# Designing a minibinder for an ASCH domain-containing protein

The target is an ASCH domain-containing protein from Pediococcus cellicola.

Target sequence: MLRLLSSTTPQVNSRKLSRASSEIAIPPTPCLIFLSYPTCFVHFFSSSCYTTVIKYTKIGMIIMTTSAEHMWDSFSTSHNLTNKTFQTRWFGEQSDPAAITELTNKILAGDKISTSKPLAYYSSEGEQIPQPGDYYVLLNADMHPVGIIETVVSELIPFLRVSAEHAYNEAEGDRTLADWQARSQAKFTTQMKQFDRQFSTNDPIVCEVIKLVYKD

Starting binder sequence: MDYDLLFDQYNQRGDEGQYYYFFFRVYEDLALDAYDDGDDDAEYYLDEMRDYIDYYEDYYDENASSDEDHLEAYYKMMRTRYRKLYRAYLE

Predicted complex (target, then binder):
Amino acid sequence: MLRLLSSTTPQVNSRKLSRASSEIAIPPTPCLIFLSYPTCFVHFFSSSCYTTVIKYTKIGMIIMTTSAEHMWDSFSTSHNLTNKTFQTRWFGEQSDPAAITELTNKILAGDKISTSKPLAYYSSEGEQIPQPGDYYVLLNADMHPVGIIETVVSELIPFLRVSAEHAYNEAEGDRTLADWQARSQAKFTTQMKQFDRQFSTNDPIVCEVIKLVYKD
Amino acid sequence: MDYDLLFDQYNQRGDEGQYYYFFFRVYEDLALDAYDDGDDDAEYYLDEMRDYIDYYEDYYDENASSDEDHLEAYYKMMRTRYRKLYRAYLE
Repeated sequence: MLRLLSSTTPQVNSRKLSRASSEIAIPPTPCLIFLSYPTCFVHFFSSSCYTTVIKYTKIGMIIMTTSAEHMWDSFSTSHNLTNKTFQTRWFGEQSDPAAITELTNKILAGDKISTSKPLAYYSSEGEQIPQPGDYYVLLNADMHPVGIIETVVSELIPFLRVSAEHAYNEAEGDRTLADWQARSQAKFTTQMKQFDRQFSTNDPIVCEVIKLVYKD
Repeated sequence: MDYDLLFDQYNQRGDEGQYYYFFFRVYEDLALDAYDDGDDDAEYYLDEMRDYIDYYEDYYDENASSDEDHLEAYYKMMRTRYRKLYRAYLE
């Protein structure tokens, strides 16, 4: 069964590619998610075709990792950040690429500078909470790098105490606090259901301010 | 708010600035609650908020010689929140 990762979940950078001769093992889960090939399985059942599909899947993962690394290396060298590492990140669900495109464009335009997610989501996924000074290569709906963002603020705020400024800066709907509360309560409830957990408006929210520091 | 959760969140990396920010958040919550309740302690909590802004400022001044965007972001955020709450309390 294939699990799609949330777009607000940072992906671990795969800088260390597995060593292989001419045959390349199937990469980790993100590559399988990136390549929807397996659902078509054309030519899968001959050993030659099966090896070819595995090879292209591995090559697709290598190209994606190299492209993000290239962007990071260029940016970090020119900004004296070579002592820092990065992760990849996207916003929205992979099951809804149009939403990823919309949110990505808002970040690239400077309209969206805040994002939020329940604290319980991070513990349920086993994902590290973004910290101030963390860098991310921003991926679009096709999982291609399009920019670099920095988390400049990461706060734990009770849902009911999230500010109108944060709501405005999430750049969704009419940007009011009331609209943000309604949208986010529904979104967080759906997100937590995938872990068989409930969301309460008394729950703490990880609220970030993000800064676009490079645009391709 | 569970202050143990706040402490763990802001002090994961031993960052001195995040330590001052944690106490700023504690006193901000106390000041907001005292203000809402008409509690005379609101001014004391506002004074504590300001003290932790001053501690953060000293840390920021010593450490903001590089591209440390998040240091400036937290400092400005703390000052803005303090000024808004202080004005609301006095009005």

All structures and binding effects described here are predicted by computation, not measured in a laboratory.

## Helices 4 and 1

Q: What does the binder mutation K84->I, in helix 4, do to the starting design?

A: The mutant ranks far lower, so the starting design remains the baseline. Binder K84 only grazes target E165, yet with isoleucine there the binder has no reliable predicted placement. Losing a positive charge near an acidic residue may matter, but so light a contact hardly explains the size of the drop.

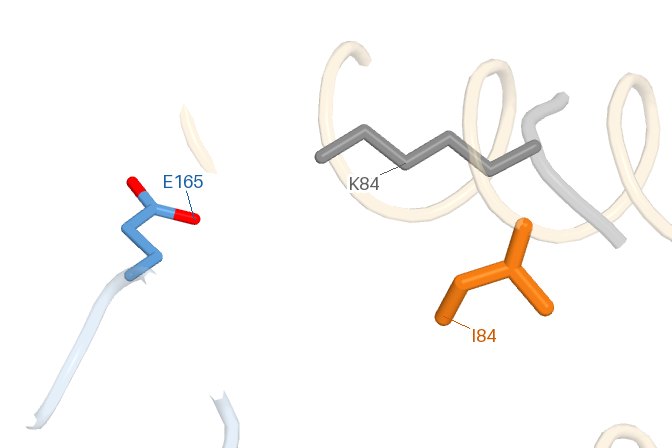
Binder K84->I is overlaid on the earlier pose near target E165, with the old side chain gray, the new one orange and target residues blue. Only one of the repeated predictions is pictured each time, with dashes for its possible hydrogen bonds; the description keeps to bonds found in a majority of the models.

Q: How does R81->P, in the same helix, compare?

A: It ranks far lower and is discarded. Binder R81 forms a salt bridge with target E155, whereas the mutant finds no dependable position on the target. Proline removes the charge and also tends to break helices, and either effect could be responsible.

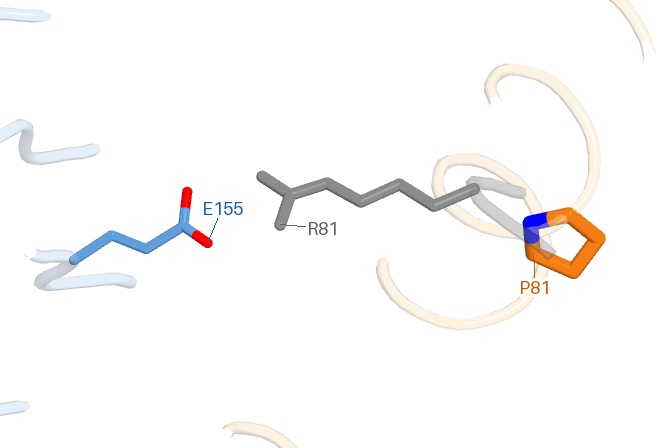
Binder R81->P is overlaid on the earlier pose beside target E155.

Q: What happens with L5->F/L6->I in helix 1?

A: This pair ranks far below the baseline and is not kept. Binder L5 rests against target L119, and binder L6 against target L156; after the change, the docking is uncertain. Both replacements are hydrophobic, which suggests that shape matters here: phenylalanine is bulkier, and isoleucine branches closer to the backbone. Neither can be blamed individually.

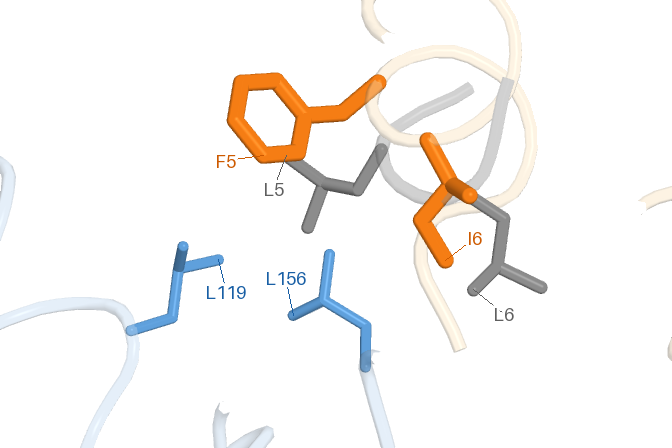
Binder L5->F/L6->I is overlaid on the earlier pose with target L119 and L156.

## Helix 2 and the loops

Q: How does D33->E, in helix 2, fare?

A: It ranks higher and becomes the baseline. Neither side chain holds a consistent contact with the target, although the binder moves somewhat, so the contacts do not explain the gain. Glutamate keeps the negative charge and generally suits a helix better than aspartate, which may help.

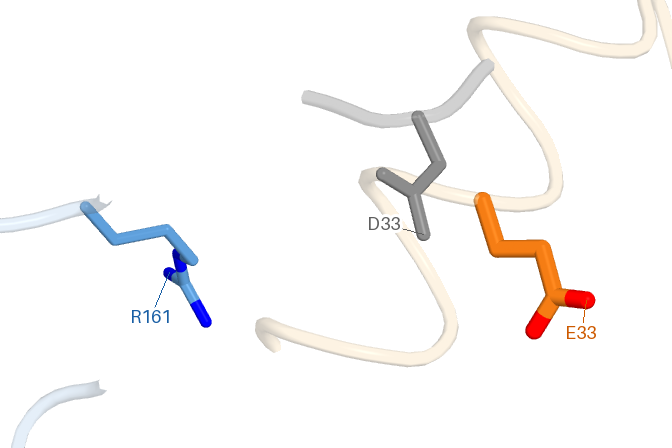
Binder D33->E is shown with target R161.

Q: Where does Y21->G, also in helix 2, rank?

A: Far lower, so Y21 stays. This binder tyrosine hydrogen-bonds to target E155, and the glycine mutant cannot be placed with confidence. Glycine gives up both the hydroxyl and the ring while making the helix more flexible, so the cost may go beyond the hydrogen bond.

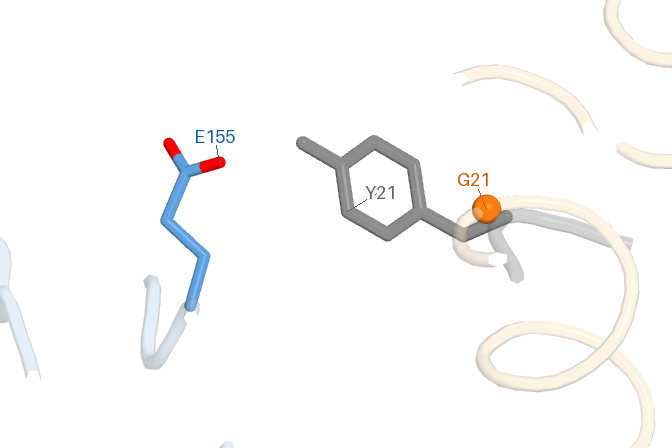
Binder Y21->G is overlaid on the earlier pose beside target E155.

Q: What follows from D67->W, in the loop before helix 4?

A: The ranking is about the same, and the baseline is unchanged. Like the aspartate, the tryptophan has no lasting contact with the target. The binder adjusts its position, bringing its Q12 against target Q131 and its E68 into a salt bridge with target K84. Evidently, added contacts need not improve a design.

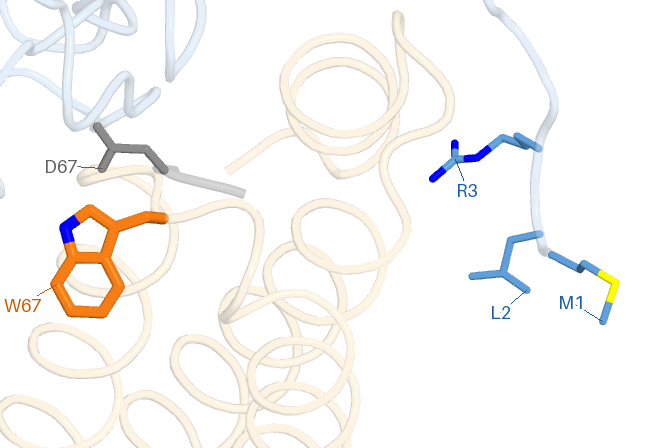
Binder D67->W is shown with target M1, L2 and R3.

Q: What is the effect of D15->V, in the loop after helix 1?

A: The mutant ranks far lower and is set aside. Binder D15 has no regular partner on the target, yet valine leaves the predicted complex ill-defined. No lost contact accounts for this. Aspartate often supports tight turns, so it may be shaping the binder's own loop.

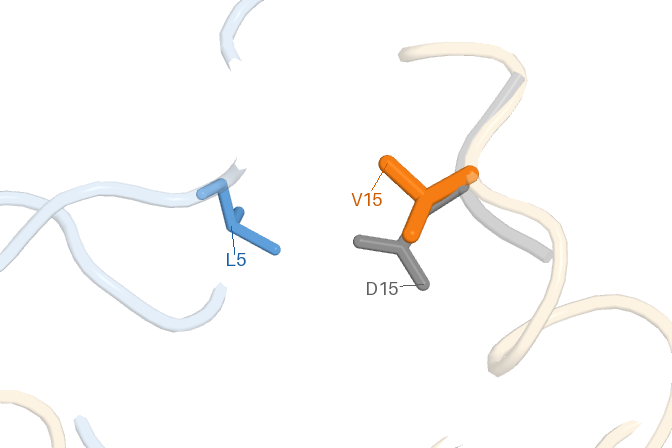
Binder D15->V is overlaid on the earlier pose with target L5.

Q: And D15->T at the same position?

A: Threonine also ranks far lower, so D15 is retained. The binder docks differently, with its T15 just brushing target Q131. Threonine is polar, which argues against hydrophobicity alone as the trouble with valine. Both are uncharged and branch near the backbone, so the loop may need aspartate's charge or its shape.

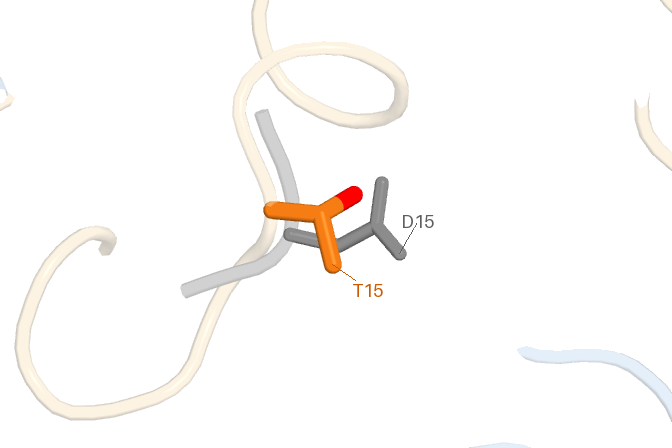
Binder D15->T is shown with the old binder overlaid on the new pose and no target residue close enough to draw.

## Helix 1 and the approach to helix 4

Q: How does helix 1 respond to L6->K?

A: This mutant ranks lower and is not carried forward. Binder L6 lies against target L156, while the lysine meets target L119 and P204 in a different binding arrangement. A charged tip is probably a poor replacement for the snug contact between leucines.

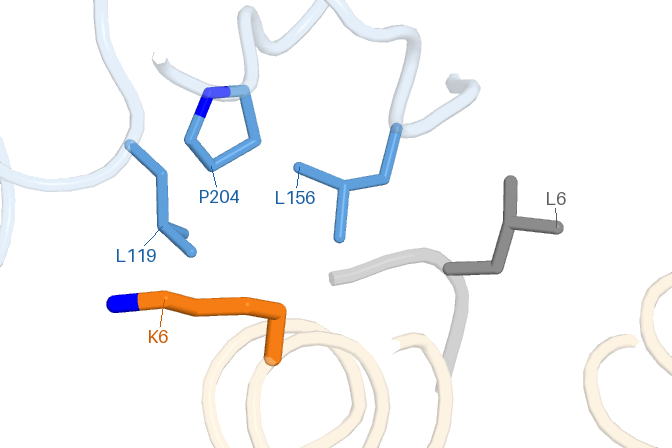
Binder L6->K is shown with target L119, L156 and P204, with the old binder overlaid on the new pose.

Q: What comes of combining D67->Y/Y74->W?

A: The combination ranks far lower, leaving the baseline as it is. Binder D67 has no persistent contact, but binder Y74, in helix 4, sits against target P132 and V153 and hydrogen-bonds to the backbone of target S154. The mutant has no convincing docked position. Tryptophan is larger and lacks tyrosine's hydroxyl, making Y74->W the likelier cause, though it is not tested alone.

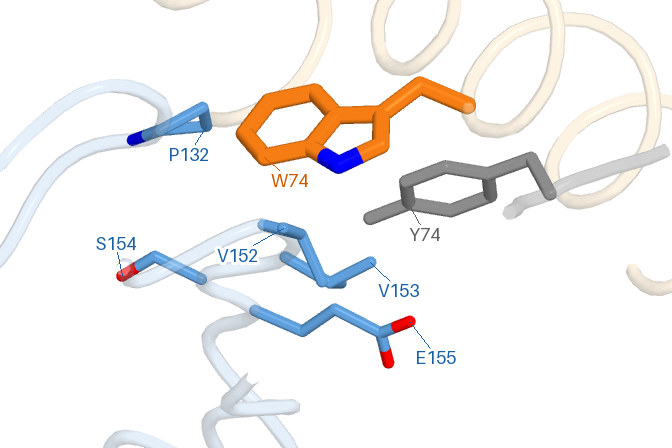
Binder Y74->W is shown with target P132, V152, V153, S154 and E155.

Q: What does D67->S do?

A: It ranks roughly level with the baseline and is not adopted. The binder moves somewhat, but serine engages the target no more than aspartate does. The negative charge at this loop position appears dispensable.

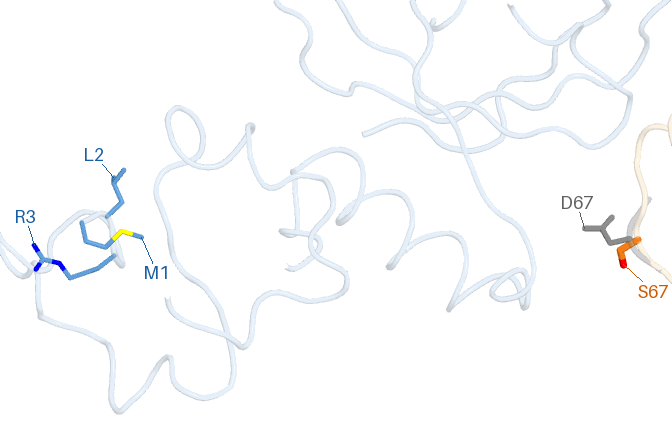
Binder D67->S is shown with target M1, L2 and R3.

Q: How about D67->T?

A: Again the ranking hardly moves, and D67 stays. With some repositioning of the binder, the threonine makes glancing contact with target Y135. The same substitution is costly at binder position 15, a reminder that tolerance depends on the particular loop.

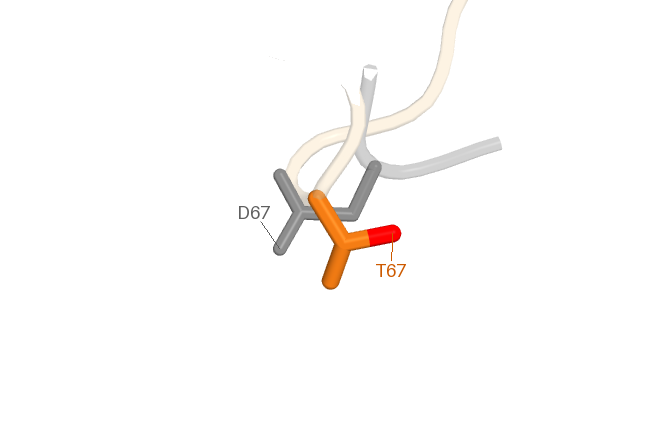
Binder D67->T is shown with the old binder overlaid on the new pose and no target residue within drawing range.

## Side chains in and around helices 2 and 4

Q: Where does R25->P, in helix 2, leave the design?

A: It ranks far lower, and the mutation is dropped. Binder R25 makes a salt bridge with target E155 and a hydrogen bond to the backbone of target L156. Proline can provide neither and probably distorts the helix as well. No trustworthy placement is found for the mutant.

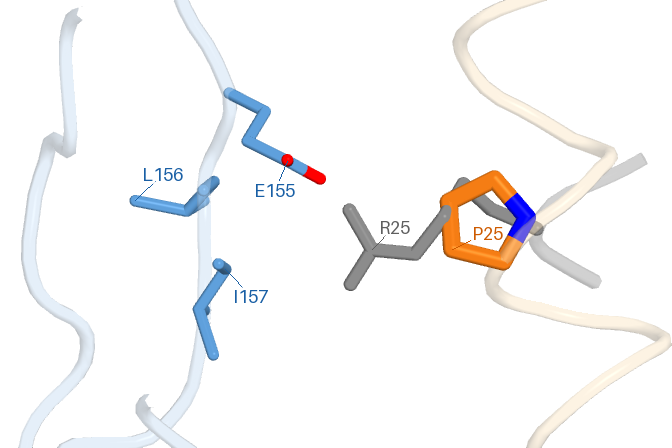
Binder R25->P is overlaid on the earlier pose with target E155, L156 and I157.

Q: What is the result of D67->L?

A: The mutant ranks about even with the baseline, which stands. The binder resettles and the leucine leans on target L81, a hydrophobic contact that aspartate lacks. Since tryptophan, serine, threonine and leucine all fare alike, binder position 67 seems to contribute little.

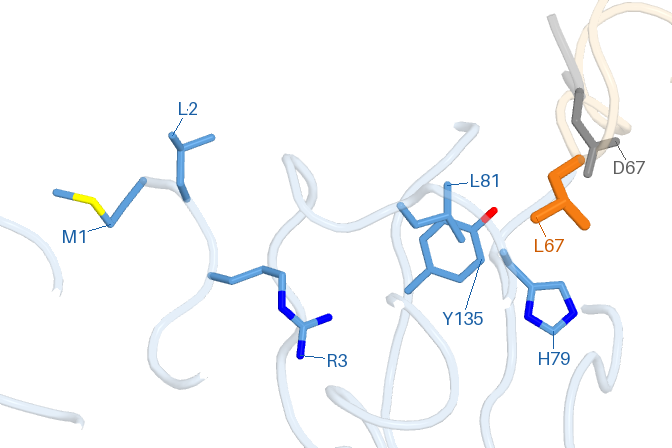
Binder D67->L is shown with target residues including H79, L81 and Y135.

Q: How does T80->R, in helix 4, compare with the baseline?

A: It ranks higher and joins D33->E in the new baseline. Binder T80 has no stable contact, whereas arginine reaches target E165 and forms a salt bridge. A long, positive side chain suits this acidic partner and plausibly explains the gain. As the binder repositions, its Q9 loses a hydrogen bond to target S154 but meets target I129, and its A73 settles against target V152.

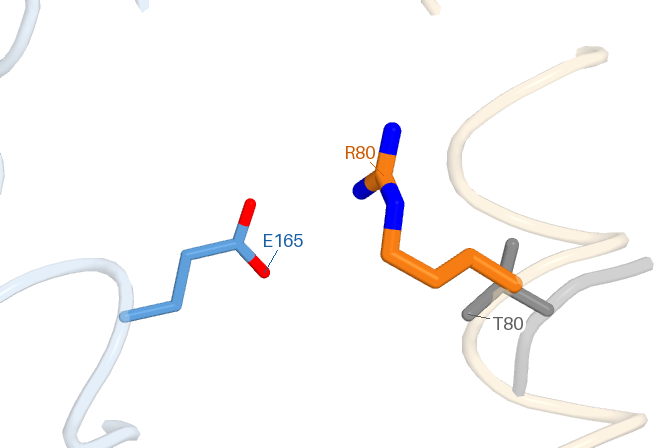
Binder T80->R is shown beside target E165.

## Positions across helices 1 to 3

Q: What happens with D8->E/A42->I, in helices 1 and 3?

A: The pair ranks higher, and both mutations enter the baseline. Neither position contacts the target consistently, before or after. The binder moves and even loses the salt bridge between its D29 and target R161, so the contacts do not explain the improvement. Glutamate might steady helix 1, or isoleucine might improve internal packing, but their effects cannot be separated.

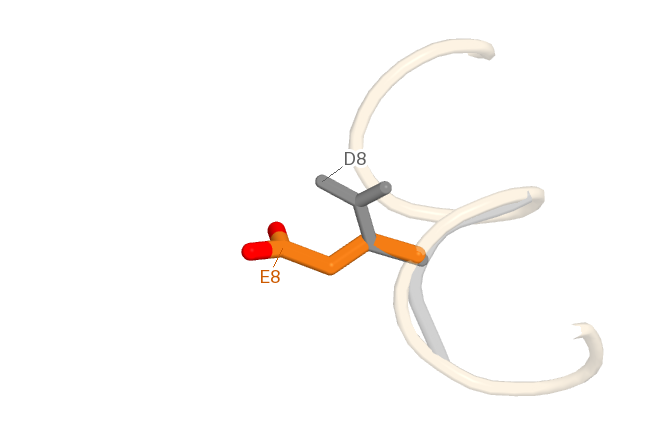
Binder D8->E is shown with the old binder overlaid on the new pose and no target residue near enough to appear.

Q: What does F23->L do in helix 2?

A: It ranks lower, so F23 is kept. Neither residue has a sustained target contact, but the interface changes elsewhere. Binder Q9 loses its backbone hydrogen bond with target Q131, and binder Y10 loses both its contact with target I129 and its hydrogen bond to target S154. Binder Q12 gains a hydrogen bond to target Q131. The larger phenylalanine may help hold helix 1 in place indirectly.

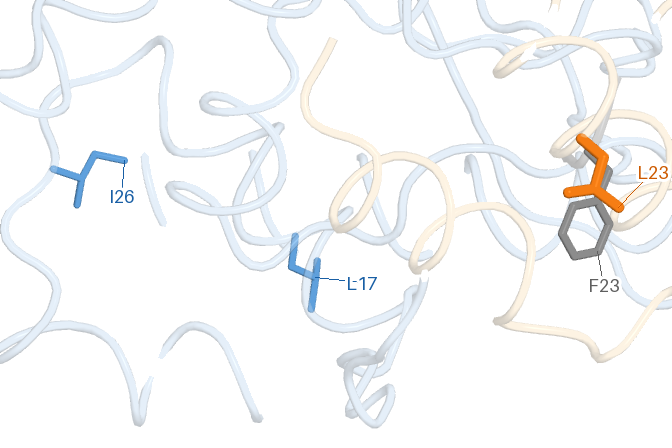
Binder F23->L is shown with target L17 and I26.

Q: How does R13->P/S65->D, in the loop after helix 1 and in helix 3, fare?

A: It ranks far lower and is discarded. Binder R13 lies along target Q131 and forms a salt bridge with target D134, while binder S65 has no regular target partner. The mutant's position on the target is unresolved. Losing the arginine and stiffening its loop is a plausible cause, but a contribution from S65->D cannot be excluded.

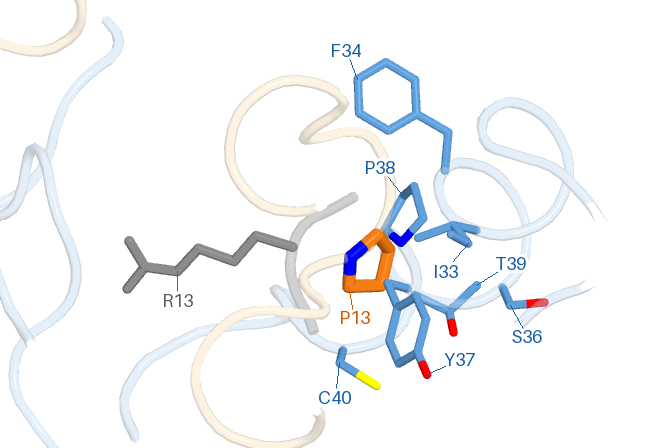
Binder R13->P is overlaid on the earlier pose with target residues including F34, Y37 and P38.

## The whole interface

The best design carries D8->E/D33->E/A42->I/T80->R. It ranks far higher than the starting design, and its interface is predicted with confidence.

Final binder sequence: MDYDLLFEQYNQRGDEGQYYYFFFRVYEDLALEAYDDGDDDIEYYLDEMRDYIDYYEDYYDENASSDEDHLEAYYKMMRRRYRKLYRAYLE

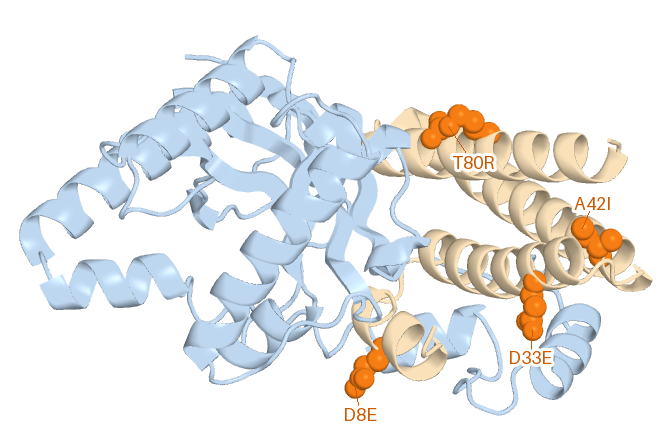
The final complex shows the target in pale blue, the binder in pale orange and the side chains that differ from the start as orange spheres.

The predictions favor a binder that surrounds target E155 with complementary side chains: arginines at binder positions 25 and 81 for salt bridges, and tyrosine at 21 for a hydrogen bond. Positive residues also suit the neighboring acids, with binder R80 pairing with target E165 and binder R13 with target D134.

Hydrophobic contacts flank these charges. Binder M1 and L6 cover target L156, and binder L5 meets target L119, with leucine favored at 5 and 6 over the alternatives tried. Binder Q9 and Y10 add packing and hydrogen bonds around target I129, Q131 and S154. In helix 4, binder H70, A73, Y74 and M77 cover target P132, V152 and V153, with Y74 also bonding to the target backbone. Binder D69 pairs with target K211 but lies near the like-charged target E150. Several of these residues are never mutated, so their roles rest on the modelled structure alone.

The predictions also favor keeping binder D15, F23 and K84, despite their slight or absent target contact, while position 67 accepts varied side chains without benefit. They argue against proline or glycine in place of the helical residues that hold target E155, lysine at binder position 6, and valine or threonine at binder position 15.